The target is Protein S100-A13: MAAEPLTELEAAIETVVTTFFTFAGREGRKGSLSINEFQELVTQQLPHLLKDVGSLDEKMKSLDVNQDSELKFNEYWRLIGELAKEIRKEKALEIRKK

The starting antibody Fv, numbered sequentially along each chain: VH: QVQLQQSGADLVRPGASVKLSCTASGFTIRYSIMHWVKQRPEQGLEWIGRIIPGSGDTKYAPKFQDKATLTADTSSNTAYLQLSSLTSEDTAVYYCGRLLARPSWGQGTTLTVSS VL: DIVMTQSQKLMSTSVGDRVSITCKASQIIIPFLAWYQQKPGQSPKPLIYLAKIRNTGVPDRFTGSGSGTDFTLTINNVQSDDLADYFCLQKDDLPYTFGAGTKLELK

Backbone model:
């Protein structure tokens, strides 16, 4: 790994992970995202995929399995998976039109 | 429609304790992190600490570690700041709020400590 | 602790001018940096977060810029309603720290 650069897929995964740690722990506990840290992450990093601010509170609640006011990495990762599913649906529709 | 309503102005004697309140409407504090800030004209704004109301986890600025106690009651949607062993240095306006992304500040509570 | 320095304590200006208020951090920040406006007897009003993003309802004549340690709030076309104290807040690490503020007044 030190001798070779990351592949595109590896770099994408690394970006998802480092984005979490960039925003996590600024007001709350280290290693988790508060709802407001999550809001700032979405605004800066996901503006085109997650636009509705009101739905962020509901999204946070649905992802916050432990109900401790913060998203842990696994809960954040589930959000990434949900976004990937939405992208997949759009790609499937484009294929059918052809 | 988001509001933070703080308790009214208070006049207290040195050595006493006081508990200031901050009640939220338009959002639940359970999923927020609540901060407290002290403001004096000559010393400016100072961050006191924050509480995670869902767990009760607190963190304080070192200057306030032995002065302030933060609590929250999610059932009443209210955060509290208790100040102990009051001195004239505690005379200030105290704000509660959310400080990230979409900040919401209470109107402030003026505390006067006078003999 | 991250120290936030606003070297300009008082700035005099005229309506219609462009004013730049600076804030310097004692170390490189990401930045989770905010700018606030405060008028006498009022709570702070948020203007900018993430150094560059305007809060809802803030006029576009207010802009934030900078990175690393040096940050600027620029007010274009100053209005009489803009006369206030302005301060920065770093939210990179606890304890959060504020700049001492810059008062903007008319000549």

All structures and outcomes here are computed predictions, and none has been tested by experiment.

## Step 1: heavy L100H/A101G

In CDR-H3, heavy L100 rests against target E27, N36, E37 and E40, and heavy A101 against N36, Q39 and E40. What do histidine and glycine do here?

Result: A predicted gain, and this becomes the current lead. Heavy H100 hydrogen-bonds to target E40 and reaches R26, while heavy G101 keeps only a backbone bond to E40. A polar donor probably suits this acidic patch better than leucine, though neither swap is tested alone.

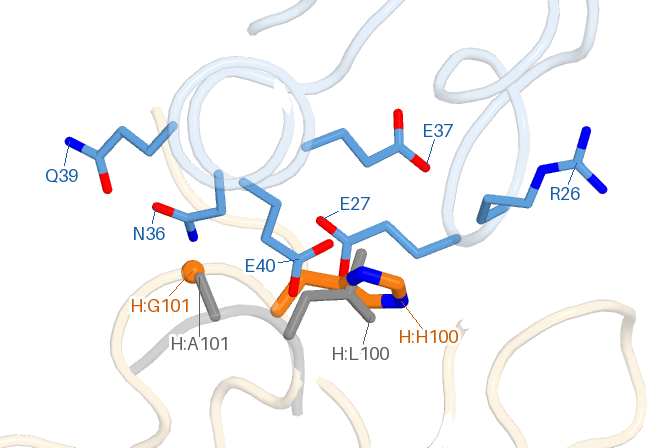
Heavy L100H/A101G near target E27, N36 and E40, with old side chains gray, new ones orange and target residues blue. Each close-up shows one of several predicted models, with close polar atoms joined by dashes; a bond that most other predictions lack is treated as absent in the text.

## Step 2: heavy R50E/S55V

In CDR-H2, heavy R50 hydrogen-bonds to the target's E27 backbone and lies against G28, while heavy S55 grazes R29 and D68. How do glutamate and valine fare?

Result: The predicted loss is large, with no reliable binding pose. Placing a negative charge near target E27 is a plausible cause.

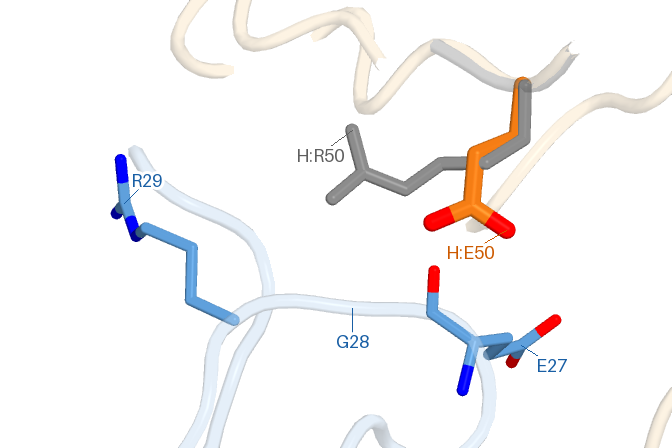
Heavy R50E, overlaid on the earlier pose, near target E27, G28 and R29.

## Step 3: heavy R50N, light F32V

Heavy R50 holds the target's E27 backbone, and light F32, in CDR-L1, covers target T22, F23 and R26. What happens when both shrink?

Result: A predicted loss. Heavy N50 keeps the backbone bond but misses target G28, and light V32 touches only R26. Both probably cover too little surface.

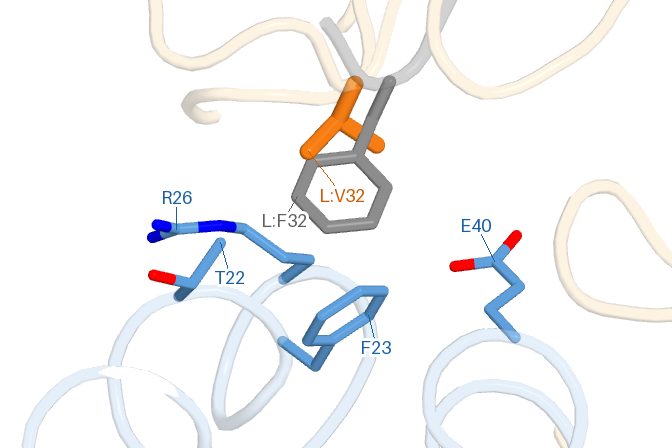
Light F32V near target T22, F23 and R26.

## Step 4: heavy R30L, light F32A

Heavy R30, in CDR-H1, bonds through its backbone to target S69, and light F32 meets T22, F23 and R26. How do leucine and alanine compare?

Result: The prediction shows a loss. Heavy L30 preserves the backbone bond, but light A32 gives up target T22 and F23, making the missing ring the likelier cause.

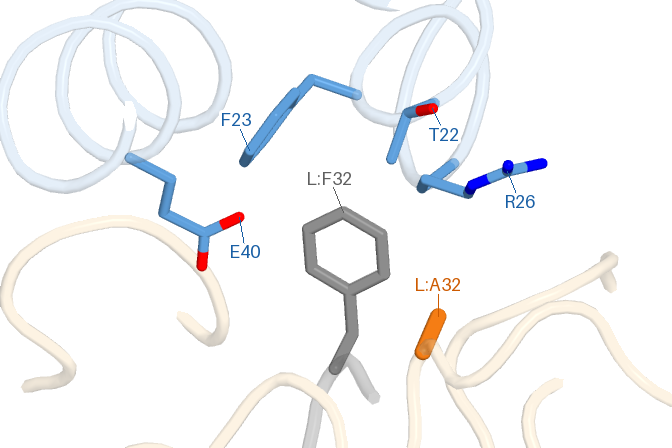
Light F32A near target T22, F23 and R26.

## Step 5: heavy I33S, light F32L

Heavy I33, in CDR-H1, sits against target E27 and S34, and light F32 against T22, F23 and R26. What follows from serine and leucine?

Result: A large predicted loss, leaving no dependable pose. Trimming nonpolar contact on both chains at once may be responsible.

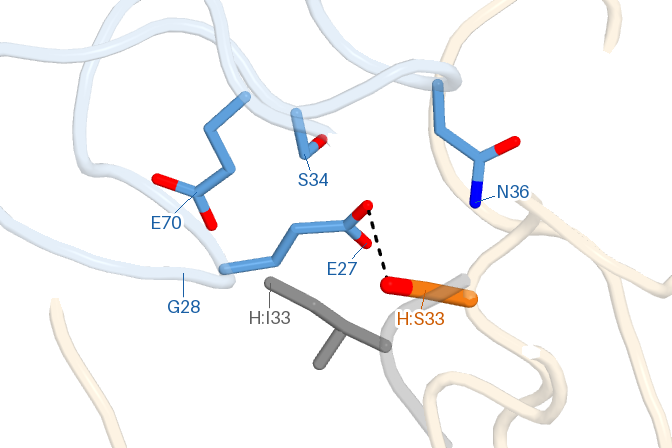
Heavy I33S near target E27 and S34.

## Step 6: heavy G54Q/R102P

Heavy G54, in CDR-H2, skims target S69, and heavy R102, in CDR-H3, hydrogen-bonds to Q39. What do glutamine and proline change?

Result: The prediction holds level, so the current lead stays. Heavy Q54 bonds to the target's Q67 backbone and touches D68, while heavy P102 leans on Q39 without a hydrogen bond. These changes may offset each other or simply matter little.

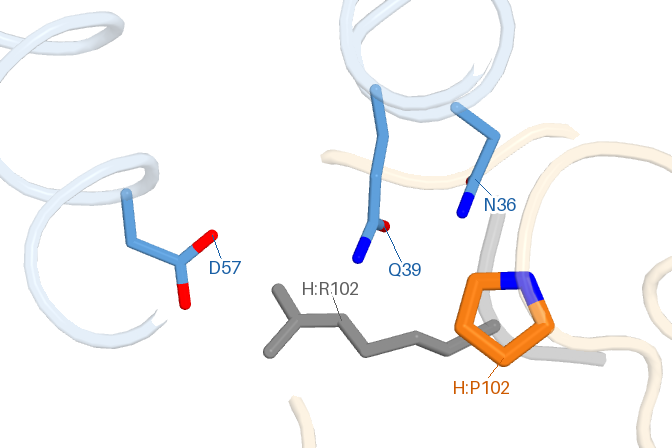
Heavy R102P near target N36 and Q39.

## Step 7: heavy I52V, light L50D

Heavy I52, in CDR-H2, brushes target G28, R29, D68 and E70. Light L50, in CDR-L2, contacts F23 and Q44. How do valine and aspartate perform?

Result: This pair brings a predicted loss. Light D50 leaves target F23 and sits near E40, where like charges probably repel. Heavy V52 makes no lasting contact, and heavy D57 loses its salt bridge to target R29.

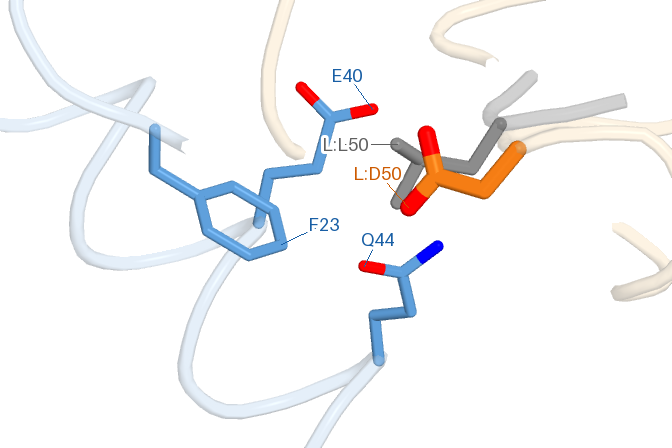
Light L50D near target F23, E40 and Q44.

## Step 8: heavy S55K/R102K

Heavy S55 lightly touches target R29 and D68, and heavy R102 bonds to Q39. What does lysine do at each position?

Result: Little predicted change, and neither swap is kept. Heavy K55 forms a salt bridge with target D68 but approaches the positive R29 and K72, which may cancel the benefit. Heavy K102 has no stable contact.

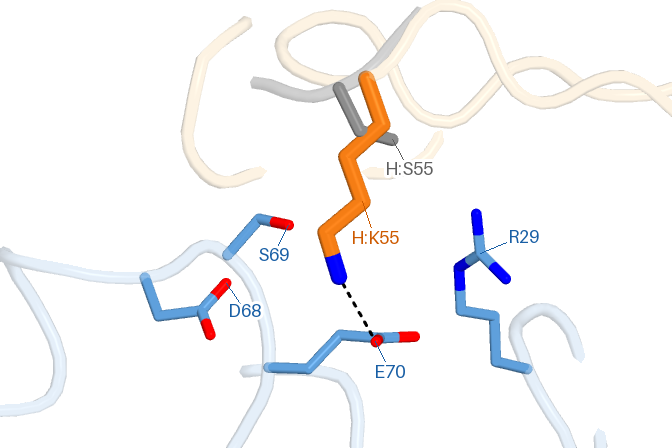
Heavy S55K near target R29 and D68.

## Step 9: heavy I33N/R50G

Heavy I33 meets target E27 and S34, and heavy R50 meets E27 and G28. What comes of asparagine and glycine?

Result: A large predicted loss, with no trustworthy pose. Together the swaps probably strip away the support for the target's E27 loop.

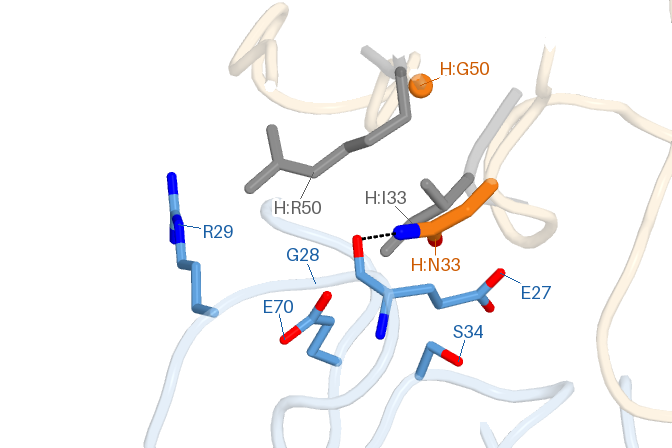
Heavy I33N/R50G near target E27, G28 and S34.

## Step 10: heavy Y31M/R50S

Heavy Y31, in CDR-H1, lies against target I35 and S69, while heavy R50 bonds to the E27 backbone. How do methionine and serine fare?

Result: The outcome is a predicted loss. Heavy M31 keeps target I35 and trades S69 for K61, but heavy S50 only grazes E27. The weakened hold on that loop may be the cause, despite a new bond from heavy K59 to the target's G28 backbone.

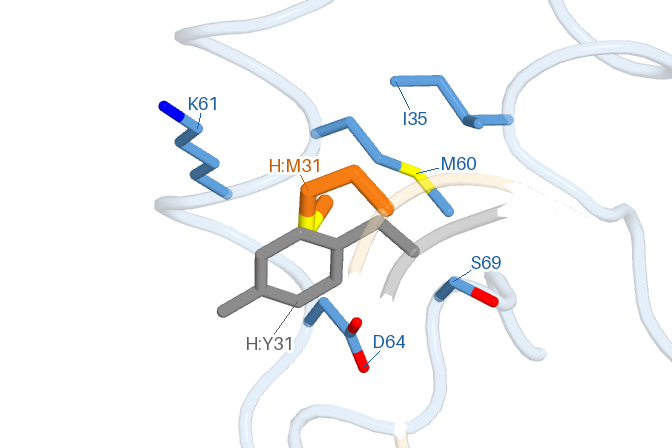
Heavy Y31M near target I35, K61 and S69.

## Step 11: heavy S32N, light I30M

Heavy S32, in CDR-H1, just reaches target N36, and light I30, in CDR-L1, skims T22 and R26. What happens with asparagine and methionine?

Result: A predicted gain makes this the current lead. Heavy N32 and R102 now hydrogen-bond to target N36, heavy R50 bonds to the G28 backbone, and light D92 forms a salt bridge with R26. Light M30 remains marginal, so asparagine's longer reach is the likelier contributor, though it is not tested alone.

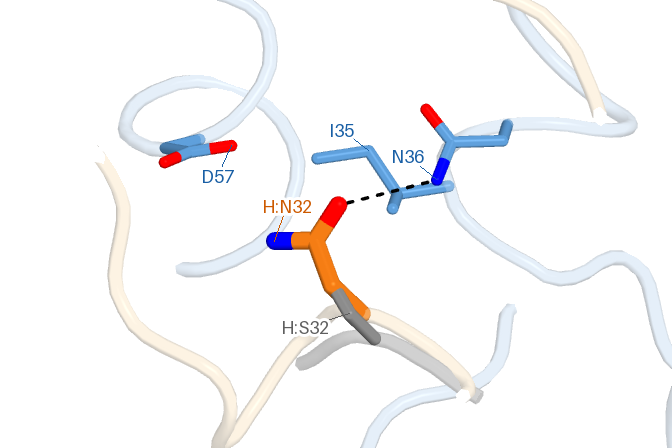
Heavy S32N near target I35 and N36.

## Step 12: light D93Q/Y96D

In CDR-L3, light D93 brushes target K30, while light Y96 lies against R26 and E27 and bonds to their backbones. What do glutamine and aspartate do?

Result: The prediction is essentially unchanged, and the current lead stands. Neither new residue keeps a firm contact. Heavy H100 picks up target R26 and light L94 picks up E27, but the contacts do not fully explain the tolerance.

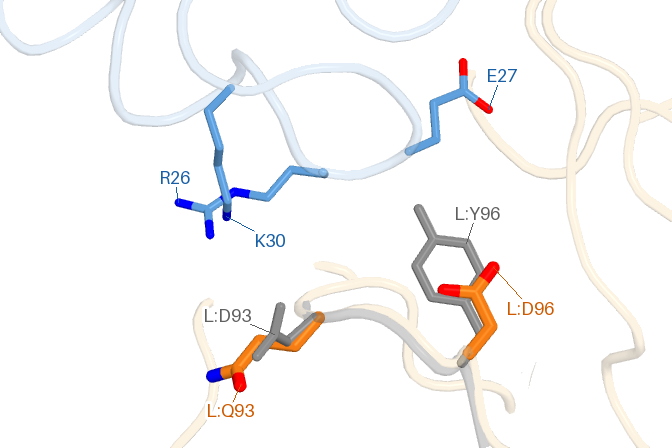
Light D93Q/Y96D near target R26, E27 and K30.

## Step 13: heavy I29F/H100R

Heavy I29, in CDR-H1, has no regular target contact. Heavy H100 touches target E27 and N36 and hydrogen-bonds to E40. How do phenylalanine and arginine compare?

Result: They give a predicted gain and become the current lead. Heavy R100 spans target R26, E27, E37 and E40, forming a salt bridge with E40. Its positive charge probably suits these glutamates. Heavy F29 stays off the target, though an indirect contribution is possible.

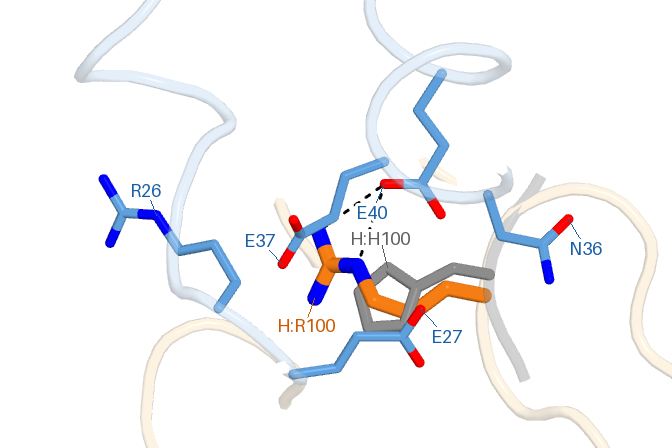
Heavy H100R near target E27, E37 and E40.

## Step 14: heavy S55Y, light F32I

Heavy S55 grazes target D68, and light F32 covers T22, F23 and R26. What do tyrosine and isoleucine bring?

Result: The design takes a large predicted loss. Heavy Y55 bonds to target R29 and rests on D68, and heavy R100 gains a salt bridge to E37. However, light I32 loses target T22 and F23, and light K91 loses its salt bridge to E40. The missing light-chain ring is again a suspect.

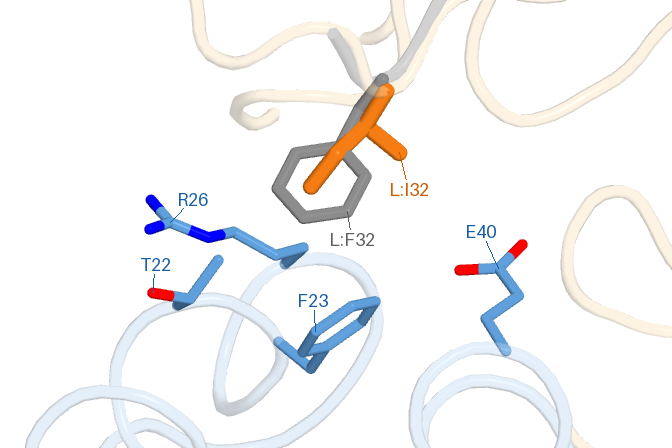
Light F32I near target T22, F23, R26 and E40.

## Step 15: heavy I33L/G54R

Heavy I33 contacts target E27 and S34, while heavy G54 skims S69. What follows from leucine and arginine?

Result: A predicted loss. Heavy R54 reaches target Q67 and D68, but heavy L33 loses S34, and the salt bridge from heavy D57 to target R29 disappears. Leucine's different branching may fit less well, or arginine may disturb CDR-H2.

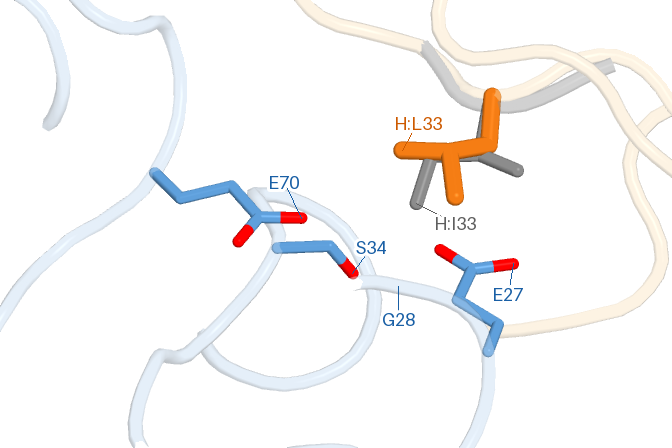
Heavy I33L near target E27 and S34.

## What the target wants

The best design comes from step 13 and carries heavy I29F/S32N/L100R/A101G and light I30M: VH: QVQLQQSGADLVRPGASVKLSCTASGFTFRYNIMHWVKQRPEQGLEWIGRIIPGSGDTKYAPKFQDKATLTADTSSNTAYLQLSSLTSEDTAVYYCGRLRGRPSWGQGTTLTVSS VL: DIVMTQSQKLMSTSVGDRVSITCKASQIIMPFLAWYQQKPGQSPKPLIYLAKIRNTGVPDRFTGSGSGTDFTLTINNVQSDDLADYFCLQKDDLPYTFGAGTKLELK

It shows a large predicted gain over the start, with moderate confidence in the modelled interface.

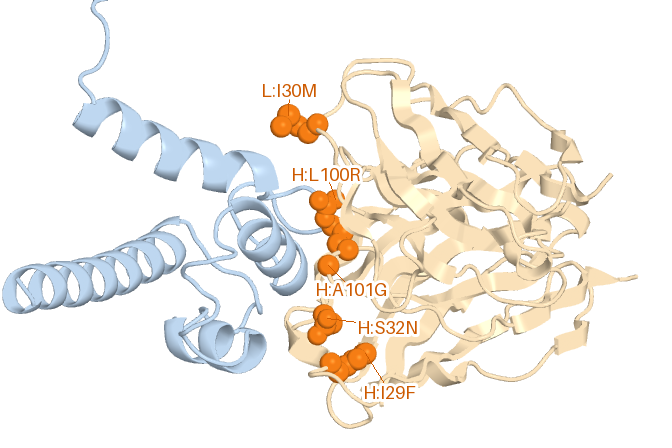
The final complex, with the target pale blue, the binder pale orange and side chains that differ from the start as orange spheres.

The predictions favor positive charge around target E40, supplied by heavy R100 and light K91, with nonpolar light L50 alongside. They also favor a hydrogen-bonding side chain facing target N36, such as heavy N32. The target's loop from R26 to K30 is held by heavy I33, H35 and R50, with acidic heavy D57 and light D92 pairing with its arginines. Aromatic light F32 covers target T22 and F23.

Every variant replacing heavy I33, heavy R50 or light F32 gives a predicted loss, although each includes a second swap. The predictions therefore favor keeping those side chains and avoiding acids at heavy 50 and light 50. Heavy R102 and light D93 and Y96 appear more tolerant, while extra contacts from heavy 54 or 55 bring no predicted gain in the pairs tried.